# Exploring a nanobody interface with mannitol-specific enzyme IIA

The target is the bacterial mannitol-specific phosphotransferase enzyme IIA component.

Target sequence: MKLTNETVLLNQSVATKEEAIRLAGELLVKAGFVSPEYVDAMLEREKLVSTYMGNFLAIPHGTDEAKKHILNSGISLVQVPAGVEFGNGDKPAKVIIGIAGKGDDHLEVLSTVAIAFSEIEVAEQIINASNVDEINAVLEGVEL

Starting nanobody: EVQLVESGGGLVQAGGSLRLSCVASGITLSNHAMAWYRQPPGNERDWVATIFRGYTVYADSVKGRFTVSRDNAKNTLYLQMNSLEPEDTATYYCWDFNKDIWGQGTLVTVSS

This is the structural model for those sequences.
Amino acid sequence: MKLTNETVLLNQSVATKEEAIRLAGELLVKAGFVSPEYVDAMLEREKLVSTYMGNFLAIPHGTDEAKKHILNSGISLVQVPAGVEFGNGDKPAKVIIGIAGKGDDHLEVLSTVAIAFSEIEVAEQIINASNVDEINAVLEGVEL
Amino acid sequence: EVQLVESGGGLVQAGGSLRLSCVASGITLSNHAMAWYRQPPGNERDWVATIFRGYTVYADSVKGRFTVSRDNAKNTLYLQMNSLEPEDTATYYCWDFNKDIWGQGTLVTVSS
Repeated sequence: MKLTNETVLLNQSVATKEEAIRLAGELLVKAGFVSPEYVDAMLEREKLVSTYMGNFLAIPHGTDEAKKHILNSGISLVQVPAGVEFGNGDKPAKVIIGIAGKGDDHLEVLSTVAIAFSEIEVAEQIINASNVDEINAVLEGVEL
Repeated sequence: EVQLVESGGGLVQAGGSLRLSCVASGITLSNHAMAWYRQPPGNERDWVATIFRGYTVYADSVKGRFTVSRDNAKNTLYLQMNSLEPEDTATYYCWDFNKDIWGQGTLVTVSS
């Protein structure tokens, strides 16, 4: 799905990964993609093993059981230029992408994001983006 | 049932090499995002590397020394570790992002 001004928070500062995950989840709730219970599931999912994927990216999403709380597939994005710790011993997260995927919808989103963030220069384009259109242009440019 | 089993750990001298394996059953690894993590003694788990299809990302502490790869015919994920240092001593785990499962871990000890 495409990001909108309602699903993106630019230039945020957060103290903890839990704060970042809640922001990403609340965007999904406001957009009508998930019920509020999904946000708690995103936090529970992170406790099992971090959703940090390297190159400043975290992809919080709910547990498999929480898919019942997904109303429609969608994503959110929280941009944190100063970073927030997600992964021990490596770079902080600077882009937090909340994911709600019904059925197998999350597979395409995960593919796009993993490919985009496999290149640090591409990751930096998203980290430094000034608006939603710039972020969408980077993600739309990814070859699957 | 989905299962991941790590192997290949052991004792090695600094500067040496090891190859870890993670054998999967109940899933096809080729279309899953997979990662290696490690837990040094008395510490929290650290991210090591992620692989999705042909795309890889490495922690700065291992870049240039470790290589993650996949053998689709054997449904196996590998971690080739070269130029090992005592700081690499840890239990190494493979993790499937799509299924949210860990293997049991394999211990690597690097002696000085």

Both chains are numbered sequentially, not by an antibody scheme. All structures and binding outcomes here are computer predictions, not measurements.

The nanobody's framework lies against the target's V49–G54 loop and the stretch from N88 to K91. In CDR2, F52 and Y55 rest on the target's S111–I115 helix and nearby S118. In CDR3, F97 meets target M53, while W95 and D100 meet target R45, the aspartate through a salt bridge.

## 1. What comes of Y to F at position 55, A to K at 59 and D to G at 100?

The variant is a far poorer predicted binder, with no reliable placement on the target. Glycine cannot keep the salt bridge to target R45, and lysine adds bulk beside target D90, but the causes cannot be separated.

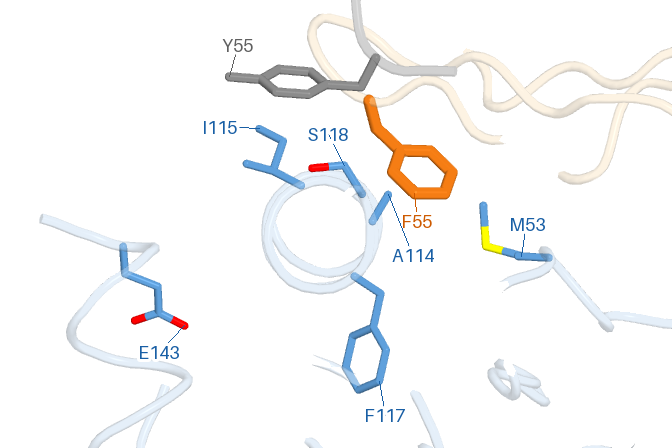
Y to F at 55 near target I115 and S118, with the old side chain gray, the new one orange and the target blue. Dashes in these pictures mark polar contacts in a single prediction; the text follows the consensus of the predictions, so the two can differ.

## 2. What about A to S at position 33 with Y to F at 55?

This pair is expected to reduce affinity. F55 still meets target I115 and S118, while S33 only grazes target L110 and A114. Serine may suit that nonpolar patch poorly, or tyrosine's hydroxyl may matter; the contacts do not say.

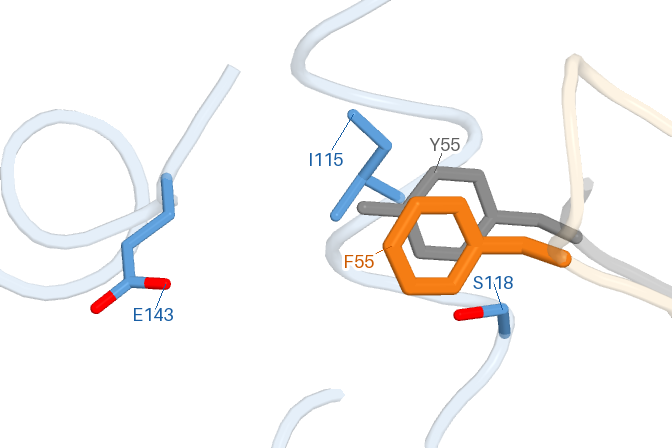
Y to F at 55, with target I115, S118 and E143.

## 3. What follows from F to L at position 97 and N to M at 98?

The variant is predicted to bind far more tightly and becomes the best design so far. L97 keeps the contact with target M53. Where N98 only brushed the target, M98 nestles against L107 and L110 and makes a backbone hydrogen bond to H106. Methionine plausibly suits these leucines better, though neither mutation is tested alone.

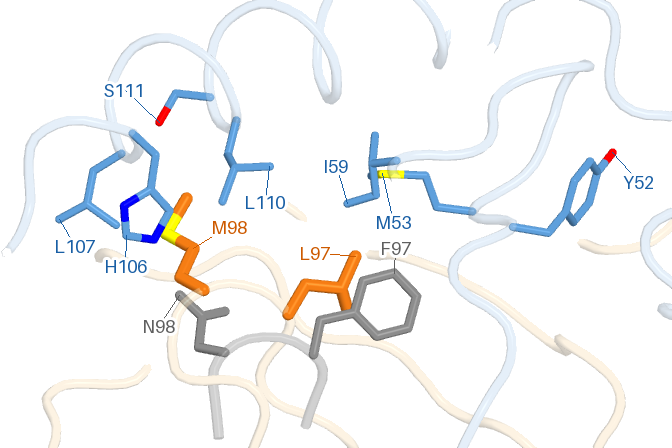
N to M at 98 and F to L at 97, with target M53, H106, L107 and L110.

## 4. How does R to Q at position 53 fare?

It is expected to reduce affinity sharply. The binder's R53 only skims target I115 and L144, and glutamine skims S111. Contacts shift elsewhere, and binder T50 loses its hydrogen bond to target M53's backbone, so the effect may be indirect.

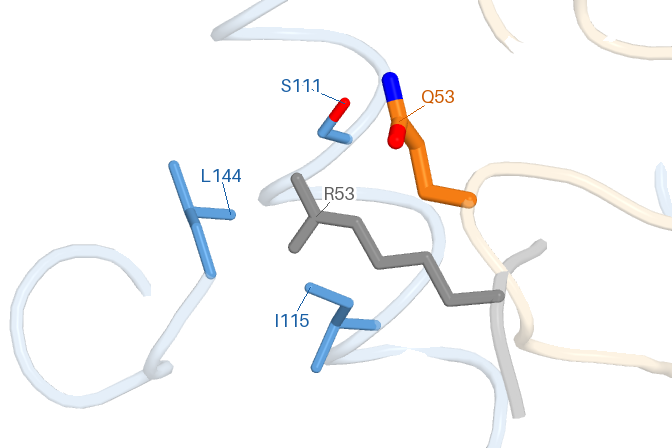
R to Q at 53, with target S111, I115 and L144.

## 5. What of F to H at position 52, M to Y at 98 and K to H at 99?

The variant is less likely to bind, by the model. H52 adds a hydrogen bond to target S111, and H99 makes no lasting contact. Y98 bonds to target D104 but gives up L110 and the backbone bond to H106. The new polar contacts may not repay the lost nonpolar fit.

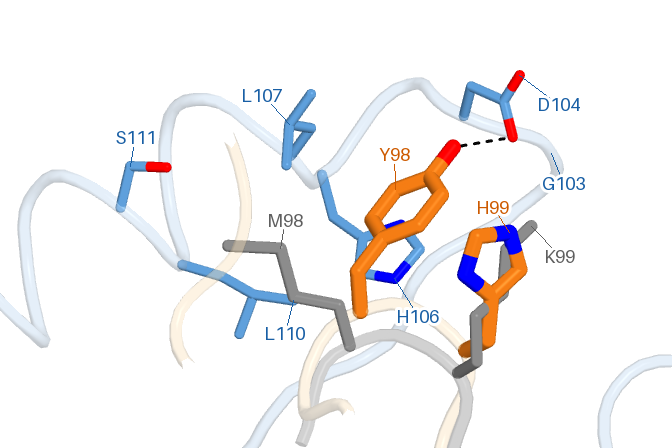
M to Y at 98 and K to H at 99, with target D104, H106 and L110.

## 6. What happens with V to Y at position 57, A to G at 59 and D to N at 100?

Predicted binding is much weaker, and the model cannot place the nanobody with confidence. Tyrosine may crowd target N55, glycine removes the methyl group beside target D90, and asparagine lacks the charge that pairs with target R45.

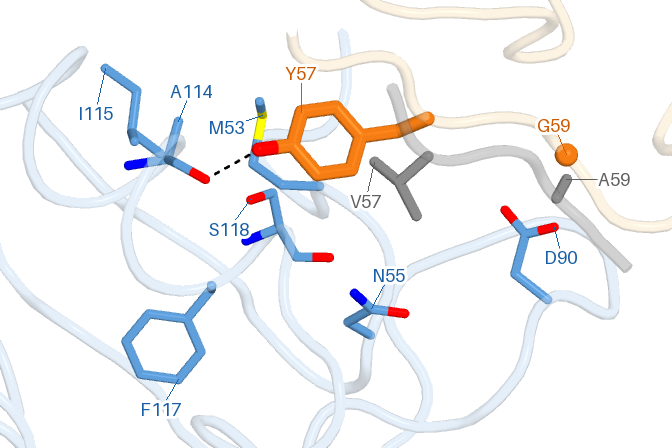
V to Y at 57 and A to G at 59, with target N55 and D90.

## 7. How do R to Q at position 53, Y to N at 55 and L to K at 97 fare?

They give a much poorer predicted binder whose position is uncertain. Q53 is already costly alone. The others remove the ring against target I115 and put a charge where leucine met target M53.

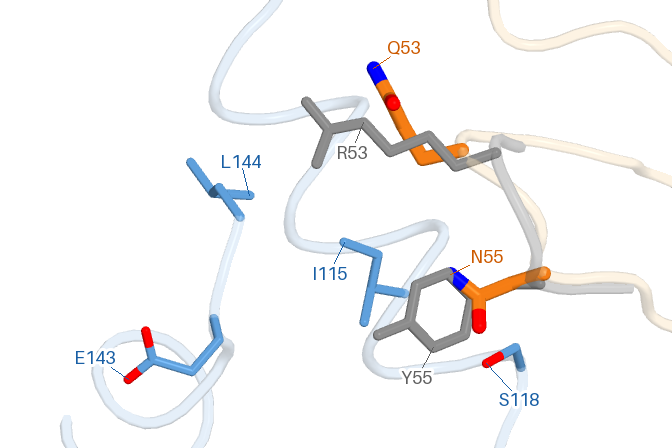
Y to N at 55 and R to Q at 53, laid onto the earlier design's pose near target I115, S118 and L144.

## 8. What about Y to R at position 55, L to G at 97 and D to T at 100?

This variant is far less likely to bind, by the model, and no dependable arrangement emerges. It replaces the side chains meeting target I115, M53 and R45 all at once, so no single loss can be blamed.

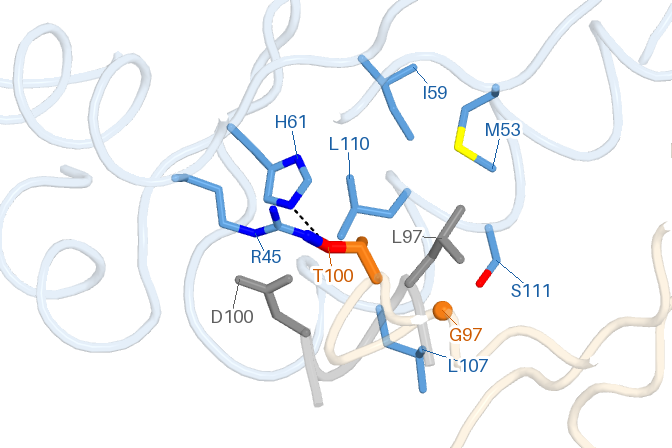
D to T at 100 and L to G at 97, with target R45, M53 and H61.

## 9. What does A to L at position 33 do?

It is expected to enhance affinity, and the variant becomes the best design so far. Alanine makes no lasting contact, whereas leucine reaches target M53 and A114, probably filling a nonpolar gap. Binder W47 also gains a backbone hydrogen bond with target N88, while W102 leaves target V49.

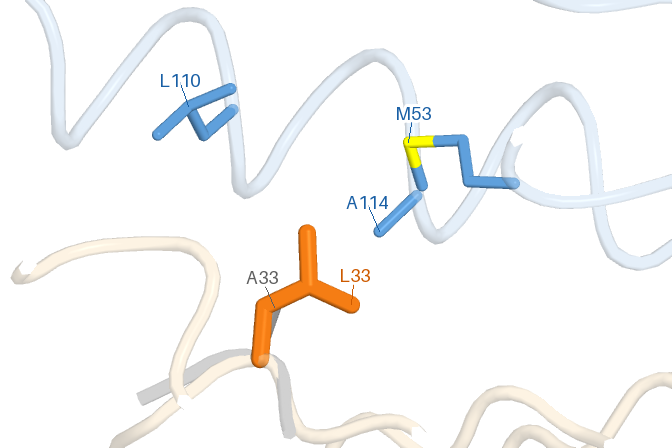
A to L at 33, with target M53, L110 and A114.

## 10. What comes of L to I at position 29, H to R at 32 and K to Y at 99?

Predicted affinity is about the same, so these mutations are not kept. Positions 29 and 32 stay off the target, and Y99 merely grazes the surface around D104. Binder L97 gains backbone bonds to target R45 and H61 while M98 loses its bond to H106, perhaps an even trade.

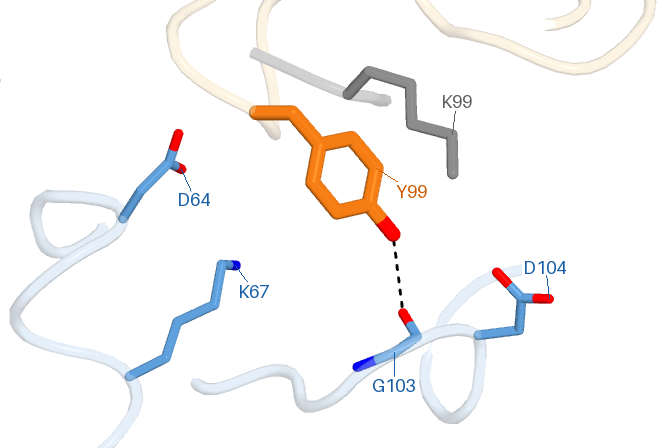
K to Y at 99, with target D64, K67 and D104.

## 11. What follows from F to Y at position 52 and D to L at 100?

The variant is predicted to bind far more weakly. Y52 loses touch with target A114. L100 still lies against target R45 but forfeits the salt bridge and a hydrogen bond to H61, suggesting that shape cannot replace charge here.

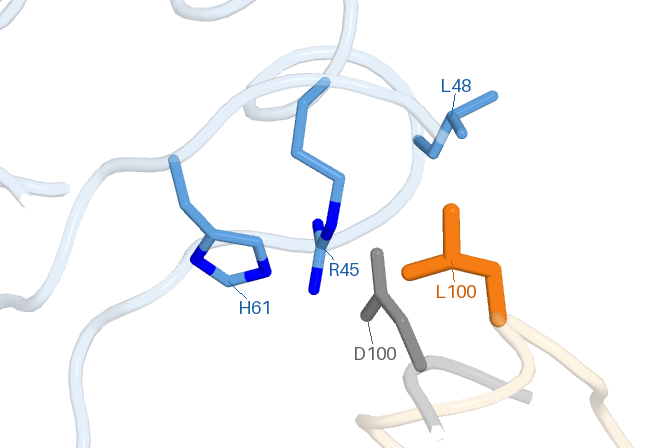
D to L at 100, with target R45, L48 and H61.

## 12. What of H to R at position 32, T to P at 56 and K to Y at 99?

This is a better predicted binder and becomes the best design so far. Y99 hydrogen-bonds to target D104, and CDR3's backbone bonds shift as in variant 10. R32 stays clear, and P56, like threonine, only brushes target S118. Variant 10 shares R32 and Y99, so adding proline, which may stiffen CDR2, or retaining L29 could make the difference.

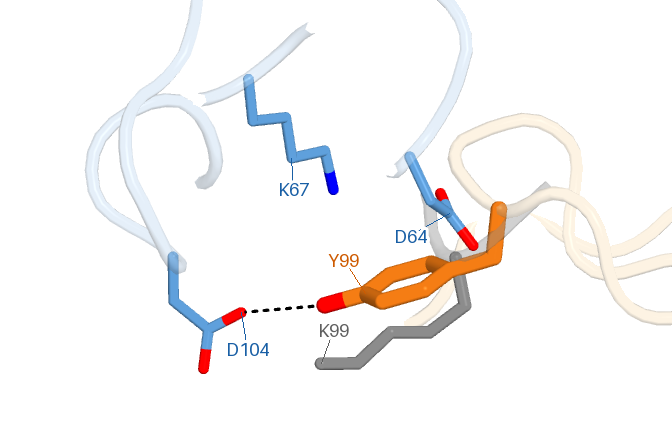
K to Y at 99 near target D64, K67 and D104, with the old binder laid onto the new pose.

## 13. How do R to L at position 53, A to R at 59 and W to R at 95 fare?

A large drop in affinity is expected. L53 is out of contact, and R59 still meets target D90. Tryptophan's cover of target R45, L48 and V49 gives way to a positive charge near that arginine, a likely repulsion. Binder Y37 and R45 also lose hydrogen bonds to the target's backbone.

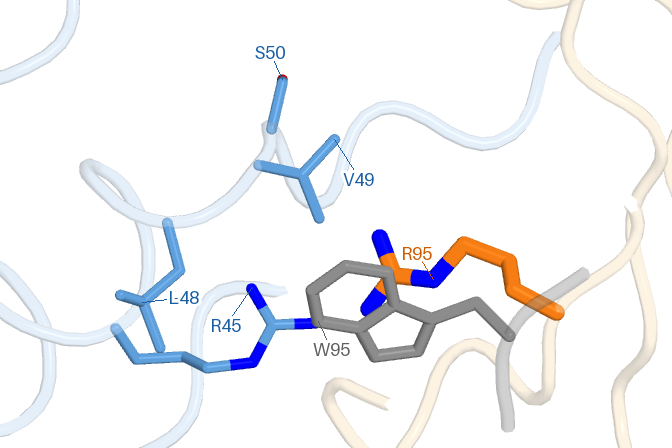
W to R at 95, with target R45, L48 and V49.

## 14. What does Y to S at position 99 do?

It leaves predicted binding essentially unchanged, and tyrosine stays. The bond to target D104 gives way to a backbone bond to target R45, while binder L97 gains contact with M53 and I59. The D104 bond therefore seems replaceable.

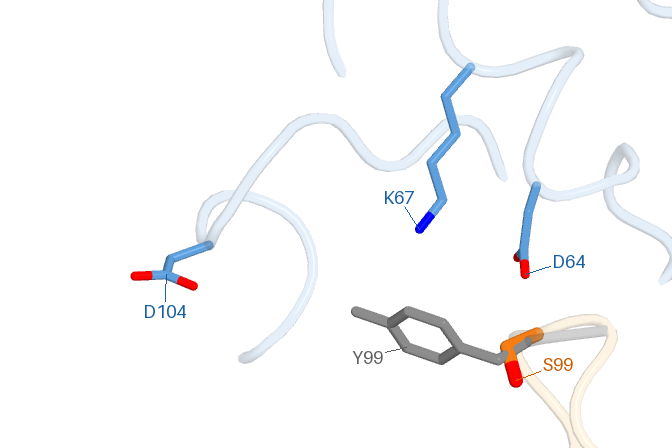
Y to S at 99, with target D64, K67 and D104.

## 15. What happens with N to W at position 31 and F to N at 52?

The variant is predicted to bind more weakly. W31, like asparagine, only skims target L107. N52 hydrogen-bonds to target S111 but no longer reaches I115, so a small polar group may cover this helix too poorly.

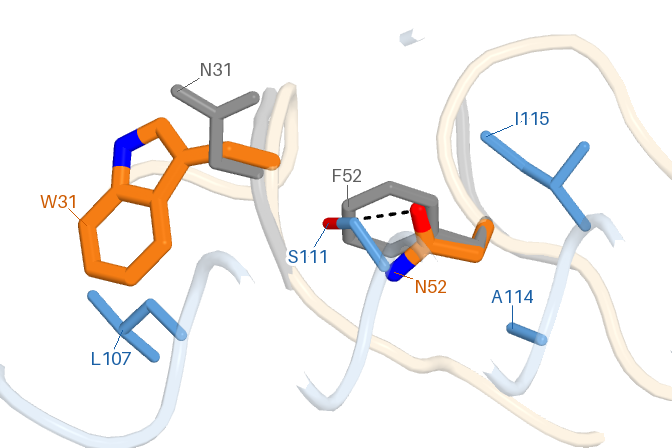
F to N at 52 and N to W at 31, with target L107, S111 and I115.

## 16. What about R to T at position 53, Y to K at 55 and P to A at 56?

These mutations are expected to reduce affinity. K55 forms a salt bridge with target E119 but leaves I115, while T53 and A56 lose their predecessors' faint contacts. The new charge pair apparently cannot offset the combined losses.

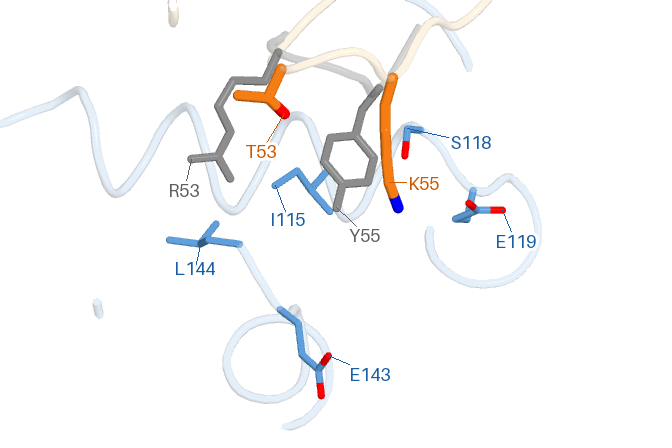
Y to K at 55 and R to T at 53, with target I115, S118 and E119.

## What does this target want from a binder?

The best design overall is variant 12, predicted to bind far more tightly than the start, with a confidently modelled interface. It carries R32, L33, P56, L97, M98 and Y99.

Final sequence: EVQLVESGGGLVQAGGSLRLSCVASGITLSNRLMAWYRQPPGNERDWVATIFRGYPVYADSVKGRFTVSRDNAKNTLYLQMNSLEPEDTATYYCWDLMYDIWGQGTLVTVSS

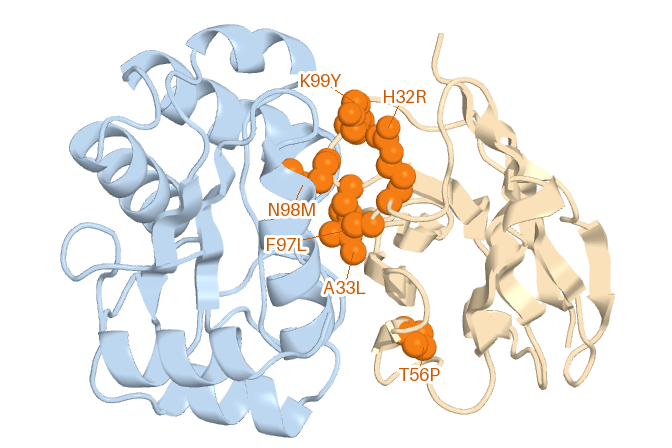
The final complex, with the target pale blue, the binder pale orange and side chains that differ from the start as orange spheres.

The predictions favor flexible nonpolar side chains at binder positions 33 and 98, against target M53, I99 and L110, along with leucine at 97, whose backbone bonds to target R45 and H61. They favor aromatic F52 and Y55 over target I115, W95 over L48 and V49, and an acidic D100 facing target R45. Binder Y37, W47 and D60 hold the target's loops, while position 99 appears tolerant.

The predictions argue against replacing binder R53, despite its sparse contacts, and against trading nonpolar coverage for a lone hydrogen bond or salt bridge. Removing the charge at 100 or adding a positive one at 95 also looks unfavorable, although those changes are only tested alongside others.